Biochemist: The target is phosphohistidine phosphatase SixA from Leptonema illini.

Target sequence: MKLVLMRHAEAVEVPEKGERALTAKGHRDAEKMGRMLRSSGWQWTEVRSSPVLRARQTAEHIAPLLHTQHRIDPLLQPGVTPEQFLGGLDGLVQSSAQLCIFHMPDIAYVASRLLGIESSHLFFSPGSALAVNMASRGGECIQIFQYQPDFIG

Starting binder: SAERLLKQLKSIFSPSVAKKAFEAFLKGKPFELEDPNGKPVSWTLTATPFKFDDDDDDDDGDGYLWTIEKKKN

Computed backbone of the complex, before any changes:
Amino acid sequence: MKLVLMRHAEAVEVPEKGERALTAKGHRDAEKMGRMLRSSGWQWTEVRSSPVLRARQTAEHIAPLLHTQHRIDPLLQPGVTPEQFLGGLDGLVQSSAQLCIFHMPDIAYVASRLLGIESSHLFFSPGSALAVNMASRGGECIQIFQYQPDFIG
Amino acid sequence: SAERLLKQLKSIFSPSVAKKAFEAFLKGKPFELEDPNGKPVSWTLTATPFKFDDDDDDDDGDGYLWTIEKKKN
């Protein structure tokens, strides 16, 4: 079972109105991350996202590429604790993968709880993802997925 | 491509931890991270060559899949 924790892609800091939306780079990064996750060959059961716009937009790029459904999940809104996140896990099936798209710092606290890595060592850049193999009591083994930007130089 | 590999680690780890982990990887050695209680835990990094693109040019997709595992015992 794979649980994939992803921070939403890059979003504007100051929107003209409404919620913060993805930047042009954020849209491109989300698509490239979807292609990277697809290349894993894992069987994807669901893409869950925070209800906020930037997380929904990230998921809208990725779910079609993984040939699965996007579910907006209020549990993933800013402020979710590791206990709330783990208590709300469902739909984990043997030999399957689930993607959860949400926010710093929450994602670092969840990863810390799953792996036993002190959270100050964890820093999710926008659009980065961490795959955890789920065991009966938590995760072990990490795979790091990150869109590699072109070098400028 | 060592710079690209290190940049990949910095997407998840703090810069100092990413550098520590990568340097240990180059030496074929484990590295330590503290758990939430401040206790050191030993980890091993491995890298597998990775192409995620199945129908496009491979300039966009070159890289490595990092696996980080706790050292047992």
């Amino acid at each position: 079972m794979k649980l994939v924790l992803m921070r939403h892609a890059e979003a504007v800091e100051v929107p003209e109105k409404g919620e913060r939306a993805l930047t042009a780079k954020g849209h491109r990064d989300a698509e490239k991350m979807g292609r990277m996750l697809r290349s894993s060959g894992w069987q994807w059961t669901e893409v869950r996202s925070s209800p906020v716009l930037r997380a929904r937009q990230t998921a809208e790029h990725i779910a079609p590429l993984l040939h699965t459904q996007h579910r907006i999940d209020p549990l993933l809104q800013p402020g979710v604790t590791p206990e709330q996140f783990l208590g709300g896990l469902d739909g984990l099936v043997q030999s399957s993968a689930q993607l959860c798209i949400f926010h710093m710092p929450d994602i670092a606290y969840v990863a810390s709880r799953l792996l036993g890595i002190e959270s100050s060592h964890l820093f999710f850049s926008p659009g980065s993802a961490l795959a955890v193999n789920m065991a009966s009591r938590g995760g072990e083994c990490i795979q790091i997925f990150q869109y590699q930007p072109d070098f400028i130089g | 491509s060592a710079e690209r590999l290190l940049k990949q680690l910095k997407s998840i780890f703090s810069p100092s931890v990413a550098k520590k982990a990568f340097e240990a990887f180059l030496k074929g050695k484990p590295f330590e991270l503290e758990d939430p209680n401040g206790k050191p835990v030993s980890w091993t990094l491995t890298a597998t060559p990775f192409k995620f693109d199945d129908d496009d040019d491979d300039d966009d997709g070159d890289g490595y899949l990092w696996t980080i595992e706790k050292k047992k015992n």

Structural biologist: All structures and substitution effects here are computed predictions, not measurements.

Biochemist: What comes of Q to T at position 8, F to Y at 13, F to L at 50 and D to E at 56?

Structural biologist: Computed binding falls sharply, so the starting design remains the parent. The binder shifts, its I12 leaving target I144 and its smaller L50 no longer reaching target S39. Y13's added hydroxyl may suit the nonpolar surroundings poorly, but no substitution is isolated.

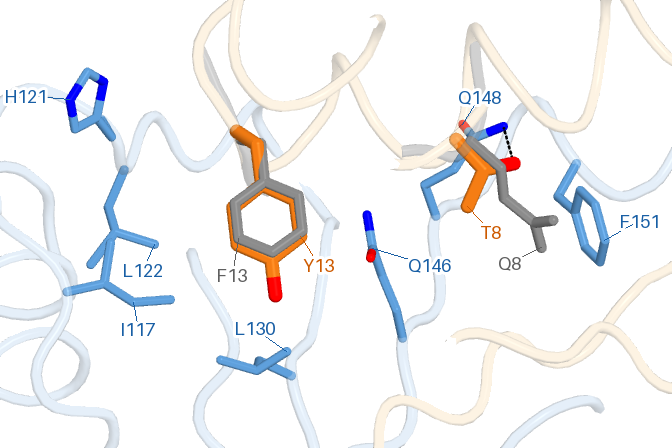
Binder F to Y at 13 and Q to T at 8 (old side chains gray, new orange), with target L122, Q146 and Q148 in blue. Dashes in these pictures mark polar contacts in a single prediction; the text goes by what most predictions agree on, which may be fewer bonds.

Biochemist: And E to K at position 34?

Structural biologist: This is expected to help, and it becomes the parent. The binder strand keeps its backbone pairing with target E118 and adds a hydrogen bond to target H121. Replacing a negative charge beside E118 with a positive one plausibly relieves repulsion.

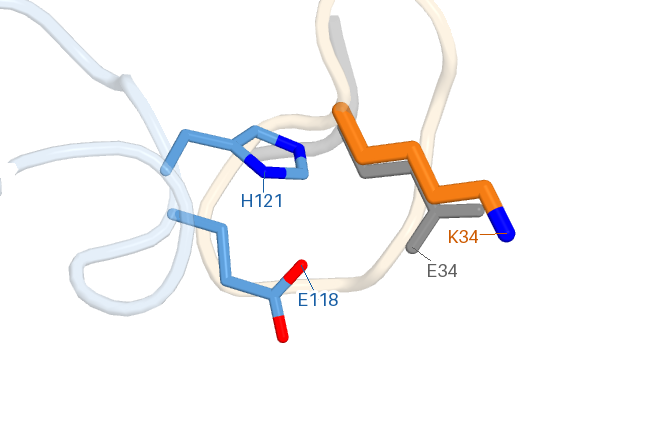
Binder E to K at 34, with target E118 and H121.

Biochemist: Next, F to V at position 52, D to E at 53 and G to V at 63?

Structural biologist: The combination is computed to be favorable and is carried forward. In the binder's loop, V52 stays against target R35 while trading Y147 for M36. Binder E53 hydrogen-bonds to target S39, and binder D54 gains a salt bridge with target R38. The loop may sit better, though the credit can't be divided.

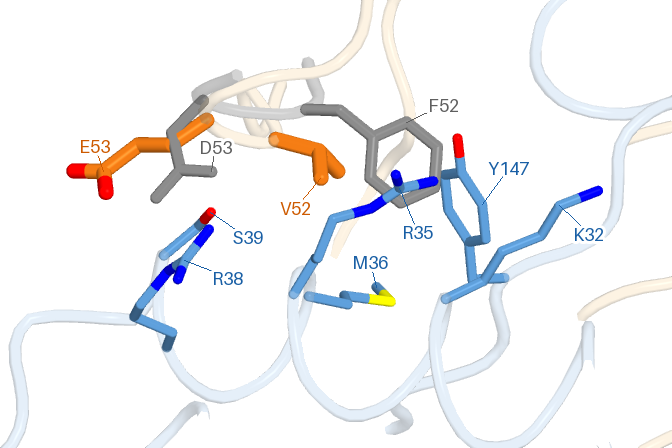
Binder F to V at 52 and D to E at 53, with target R35, M36, R38 and S39.

Biochemist: What about E to A at position 3, S to V at 14, D to G at 56 and I to L at 68?

Structural biologist: Computed binding goes up, making this the parent. Binder V14 keeps serine's backbone bond to target H121 and adds nonpolar contact with it, a possible contributor. Binder L68 keeps its backbone pairing with target I142 but loses the packing, while positions 3 and 56 make no lasting contact.

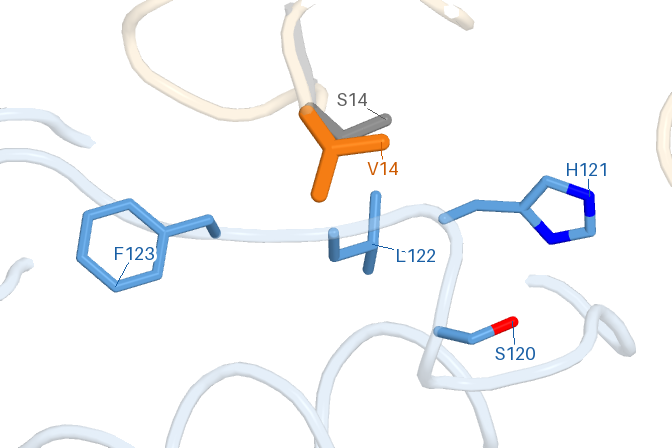
Binder S to V at 14, with target H121 and L122.

Biochemist: Then S to P at position 42, W to H at 43 and K to R at 70?

Structural biologist: The prediction is essentially unchanged, so the parent stays. Binder W43 lies against target L115 and I117, whereas the smaller histidine only grazes I117. That contact may be dispensable, or its loss offset.

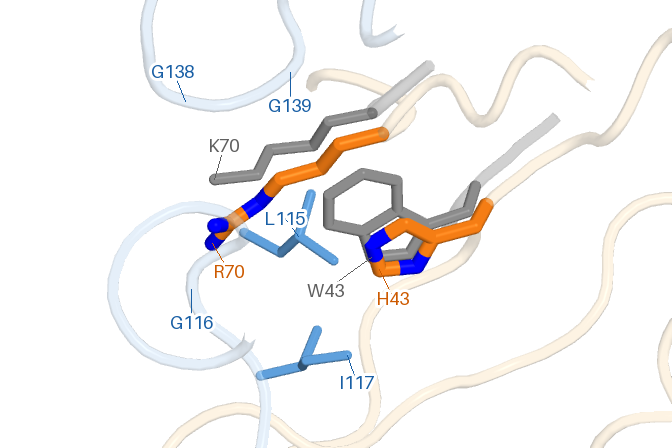
Binder K to R at 70 and W to H at 43, with target L115, G116 and I117.

Biochemist: How about R to Y at position 4, L to T at 9, L to I at 33 and E to D at 53?

Structural biologist: These are expected to hurt badly and are dropped. Binder D53 gains a salt bridge with target R38, but binder K34 loses its packing with target E118 and its bond to H121. The substituted residues largely keep their contacts, leaving the size of the fall unexplained.

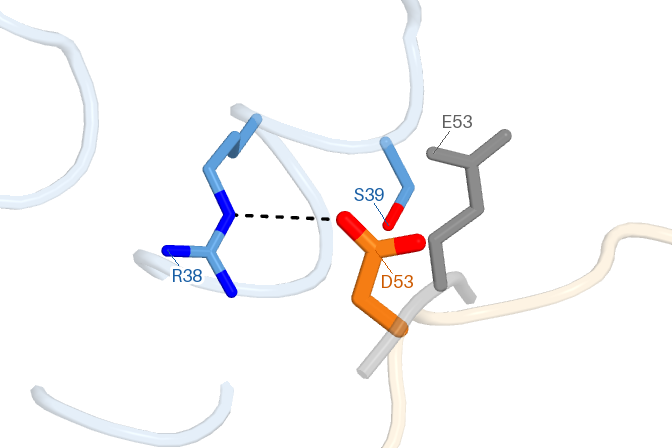
Binder E to D at 53, with target R38 and S39.

Biochemist: And G to N at position 38, T to N at 67 and K to Q at 70?

Structural biologist: That set is computed to be unfavorable, so the parent stands. Binder N67 gains a hydrogen bond to target Q143, while binder P36 leaves target G116. Asparagine may suit the strand less well than threonine does.

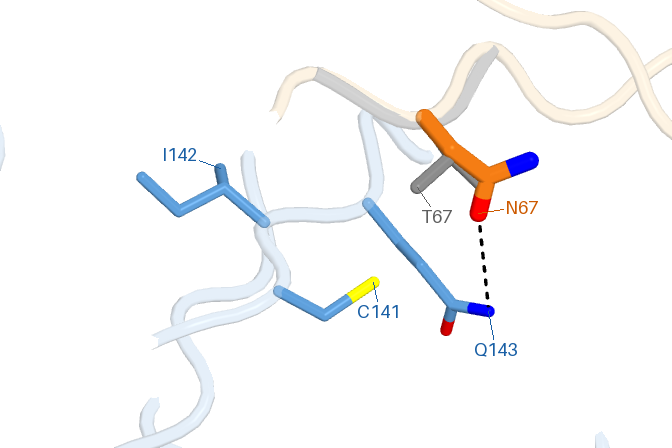
Binder T to N at 67, with target I142 and Q143.

Biochemist: What follows from F to G at position 13, K to V at 34, D to E at 55 and W to I at 66?

Structural biologist: Computed binding goes far down, and the design is discarded. No reliable arrangement emerges, so new contacts can't be read. In the parent, binder F13 and W66 cover target L122 and I144, and removing both aromatic rings could be costly.

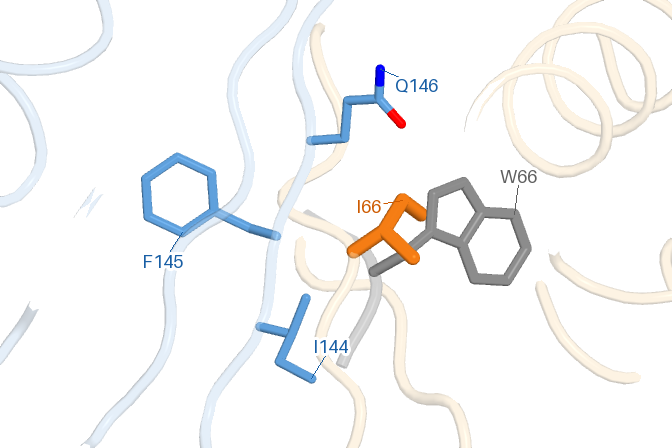
Binder W to I at 66, with target I144, F145 and Q146.

Biochemist: What about K to R at position 70 alone?

Structural biologist: It is computed to be neutral and isn't kept. The binder's lysine only brushes target L115 and G138, and arginine finds no lasting partner, suggesting a peripheral position.

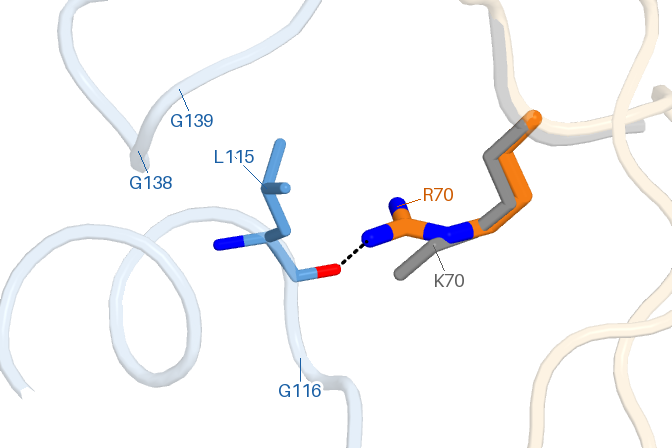
Binder K to R at 70, with target L115 and G138.

Biochemist: Next, Q to N at position 8, V to T at 17 and L to Y at 68?

Structural biologist: They are expected to hurt, and the parent stays. The shorter binder N8 loses its hydrogen bond to target Q146. Binder Y68 reaches target I144 but gives up backbone pairing with I142. These losses may outweigh binder T17's new bond to target H121.

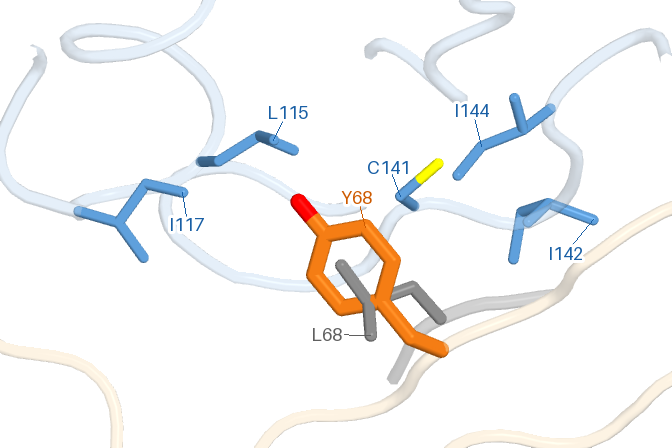
Binder L to Y at 68, with target I142 and I144.

Biochemist: And F to H at position 13, K to Q at 34 and W to M at 43?

Structural biologist: This is computed to be strongly unfavorable and is set aside. Binder H13 only skims target L122, Q34 keeps its hydrogen bonds but loses packing with target E118, and M43 leaves target L115. Since an earlier design tolerated replacing W43, positions 13 and 34 are likelier causes.

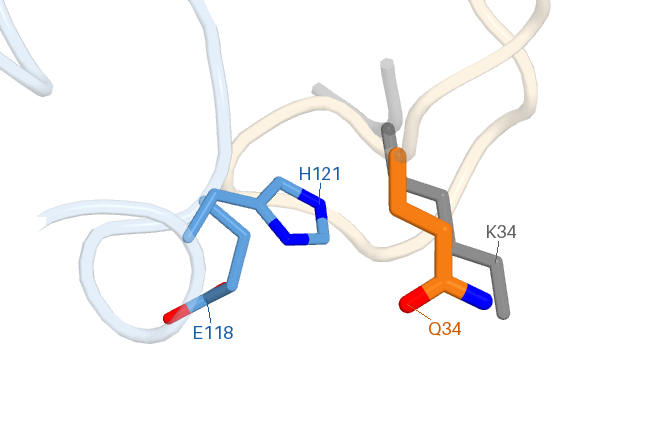
Binder K to Q at 34, with target E118 and H121.

Biochemist: Then I to M at position 12, F to I at 13, T to N at 67 and K to R at 70?

Structural biologist: Computed binding drops steeply, so none is kept. Binder M12 reaches further, to target A129 and L130, but I13 no longer rests on target L122, and binder K7 leaves target Q148 and F151. Extra reach at 12 apparently can't compensate.

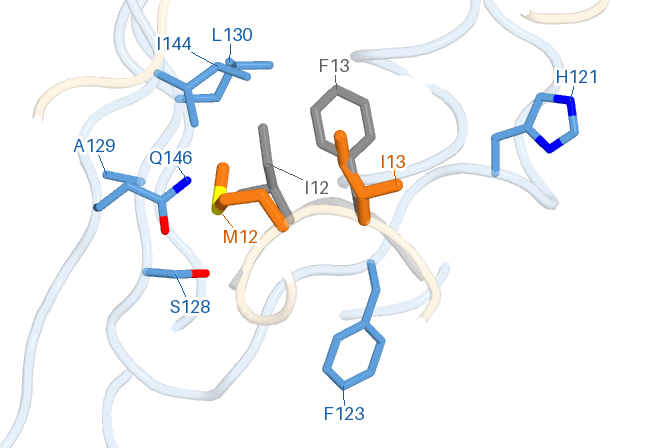
Binder I to M at 12 and F to I at 13, with target F123, A129, L130 and I144.

Biochemist: How about K to M at position 7, K to T at 34, F to G at 50 and D to Q at 55?

Structural biologist: The set is expected to hurt and isn't adopted. Uncharged binder M7 loses the salt bridge with target D150, and G50 has no side chain to cover target M36, S39 and S40. Either could outweigh binder T34's added hydrogen bonds to target E118 and H121.

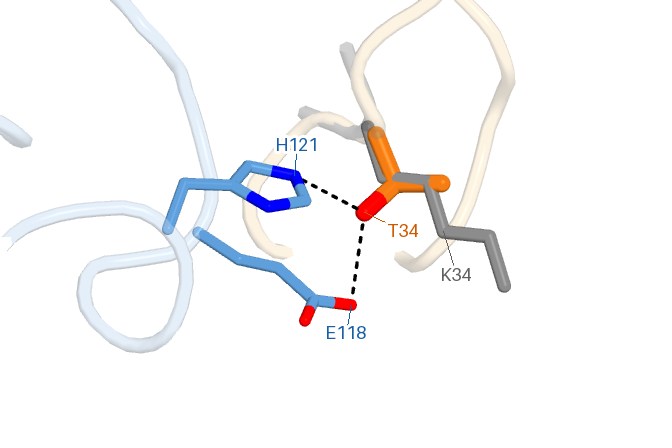
Binder K to T at 34, with target E118 and H121.

Biochemist: And R to E at position 4, L to I at 9, S to E at 11 and D to N at 54?

Structural biologist: Computed binding goes down, leaving the parent in place. Binder E11 adds a hydrogen bond to target S125, but E4 leaves target F151, and neutral N54 loses the salt bridge with target R38. Poorer charge matching may contribute.

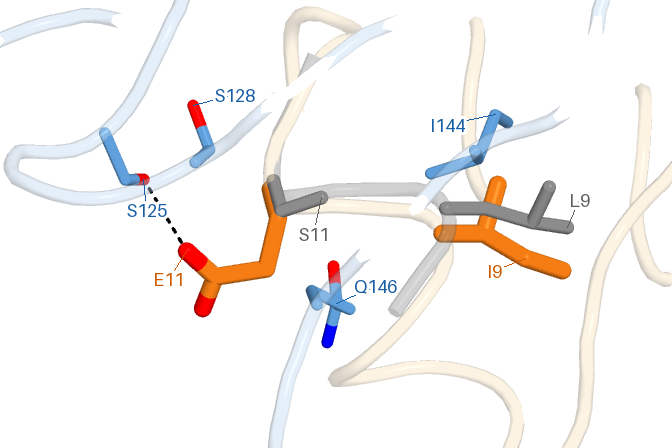
Binder S to E at 11 and L to I at 9, with target S125, S128 and Q146.

Biochemist: What does E to A at position 69 do?

Structural biologist: It is expected neither to help nor to hurt, and the parent stays. The binder's glutamate hardly reaches target C141, and alanine hardly reaches target E140, so this side chain seems to matter little.

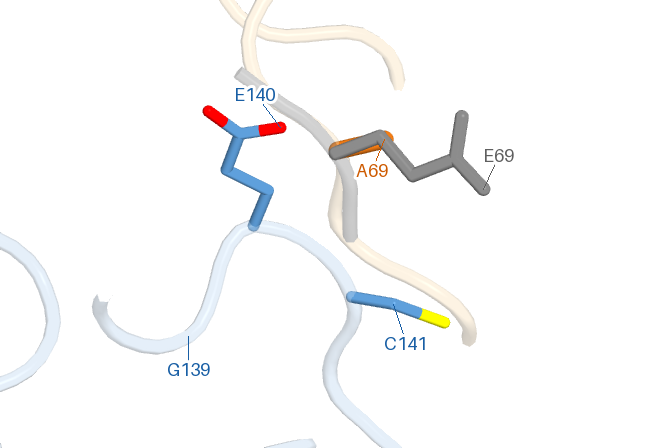
Binder E to A at 69, with target E140 and C141.

Biochemist: And L to F at position 65?

Structural biologist: It is computed to be unfavorable and is dropped. The binder's ring keeps leucine's contact with target F145 and adds Q143, while binder R4 leaves target F151. The extra bulk may nudge the binder, though the contacts don't settle it.

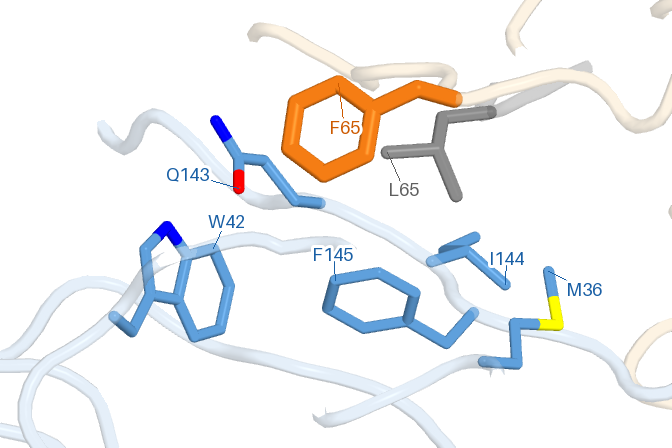
Binder L to F at 65, with target Q143 and F145.

Biochemist: What about G to T at position 38, K to M at 51, V to A at 52 and K to R at 70?

Structural biologist: These are expected to hurt greatly and aren't kept. The smaller binder A52 loses target R35 and M36. Binder K34 loses its backbone pairing with target E118, and binder D35 comes close to that same acid, probably repelling it. Replacing the flexible G38 may distort this stretch.

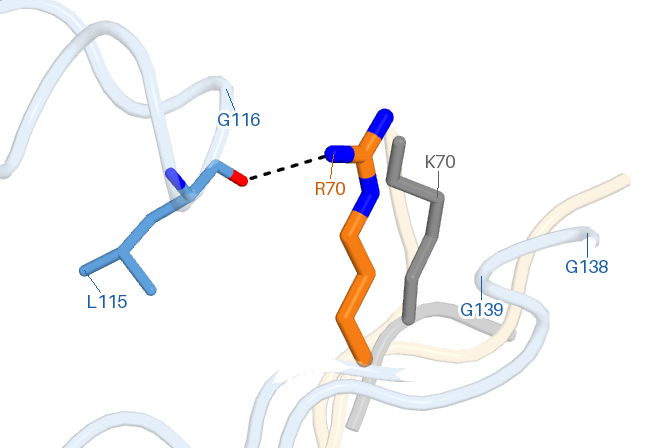
Binder K to R at 70, with target L115 and G116.

Biochemist: Which design is best overall?

Structural biologist: The one that adds V14 and its companions to K34 and the revised loop. Its modelled interface is confident, and its predicted binding is far better than the starting design's.

Final binder: SAARLLKQLKSIFVPSVAKKAFEAFLKGKPFELKDPNGKPVSWTLTATPFKVEDDGDDDDGDVYLWTLEKKKN

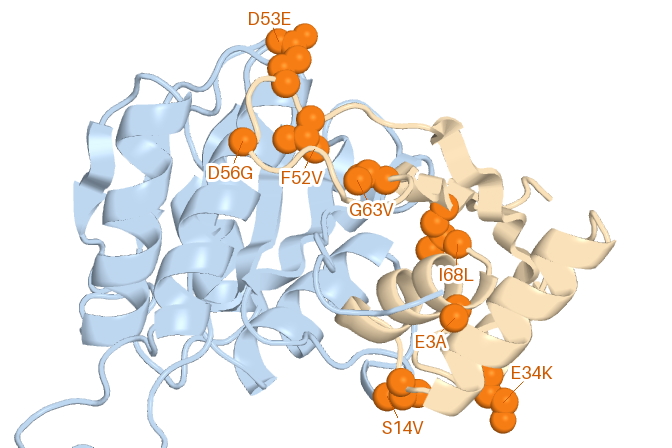
The final complex, target pale blue and binder pale orange, with side chains that differ from the start as orange spheres.

Biochemist: So what does this target want from a binder?

Structural biologist: The predictions favor backbone pairing, from binder positions 11, 12 and 14 to target S125, F123 and H121, from 34 to target E118, and from 66 and 68 to target I144 and I142. They favor nonpolar side chains alongside: binder I12, F13, V14 and W66 over target F124, L122, H121 and I144, and binder F50 and V52 around target M36. For charge, they favor binder K34 near target E118, K7 by target D150 and D54 by target R38.

They argue against glutamate at binder position 34 and phenylalanine in place of L65, both tested singly. Replacing binder F13 or shrinking F50 also looks risky, though those substitutions always come with others. Binder positions 69 and 70 appear more forgiving.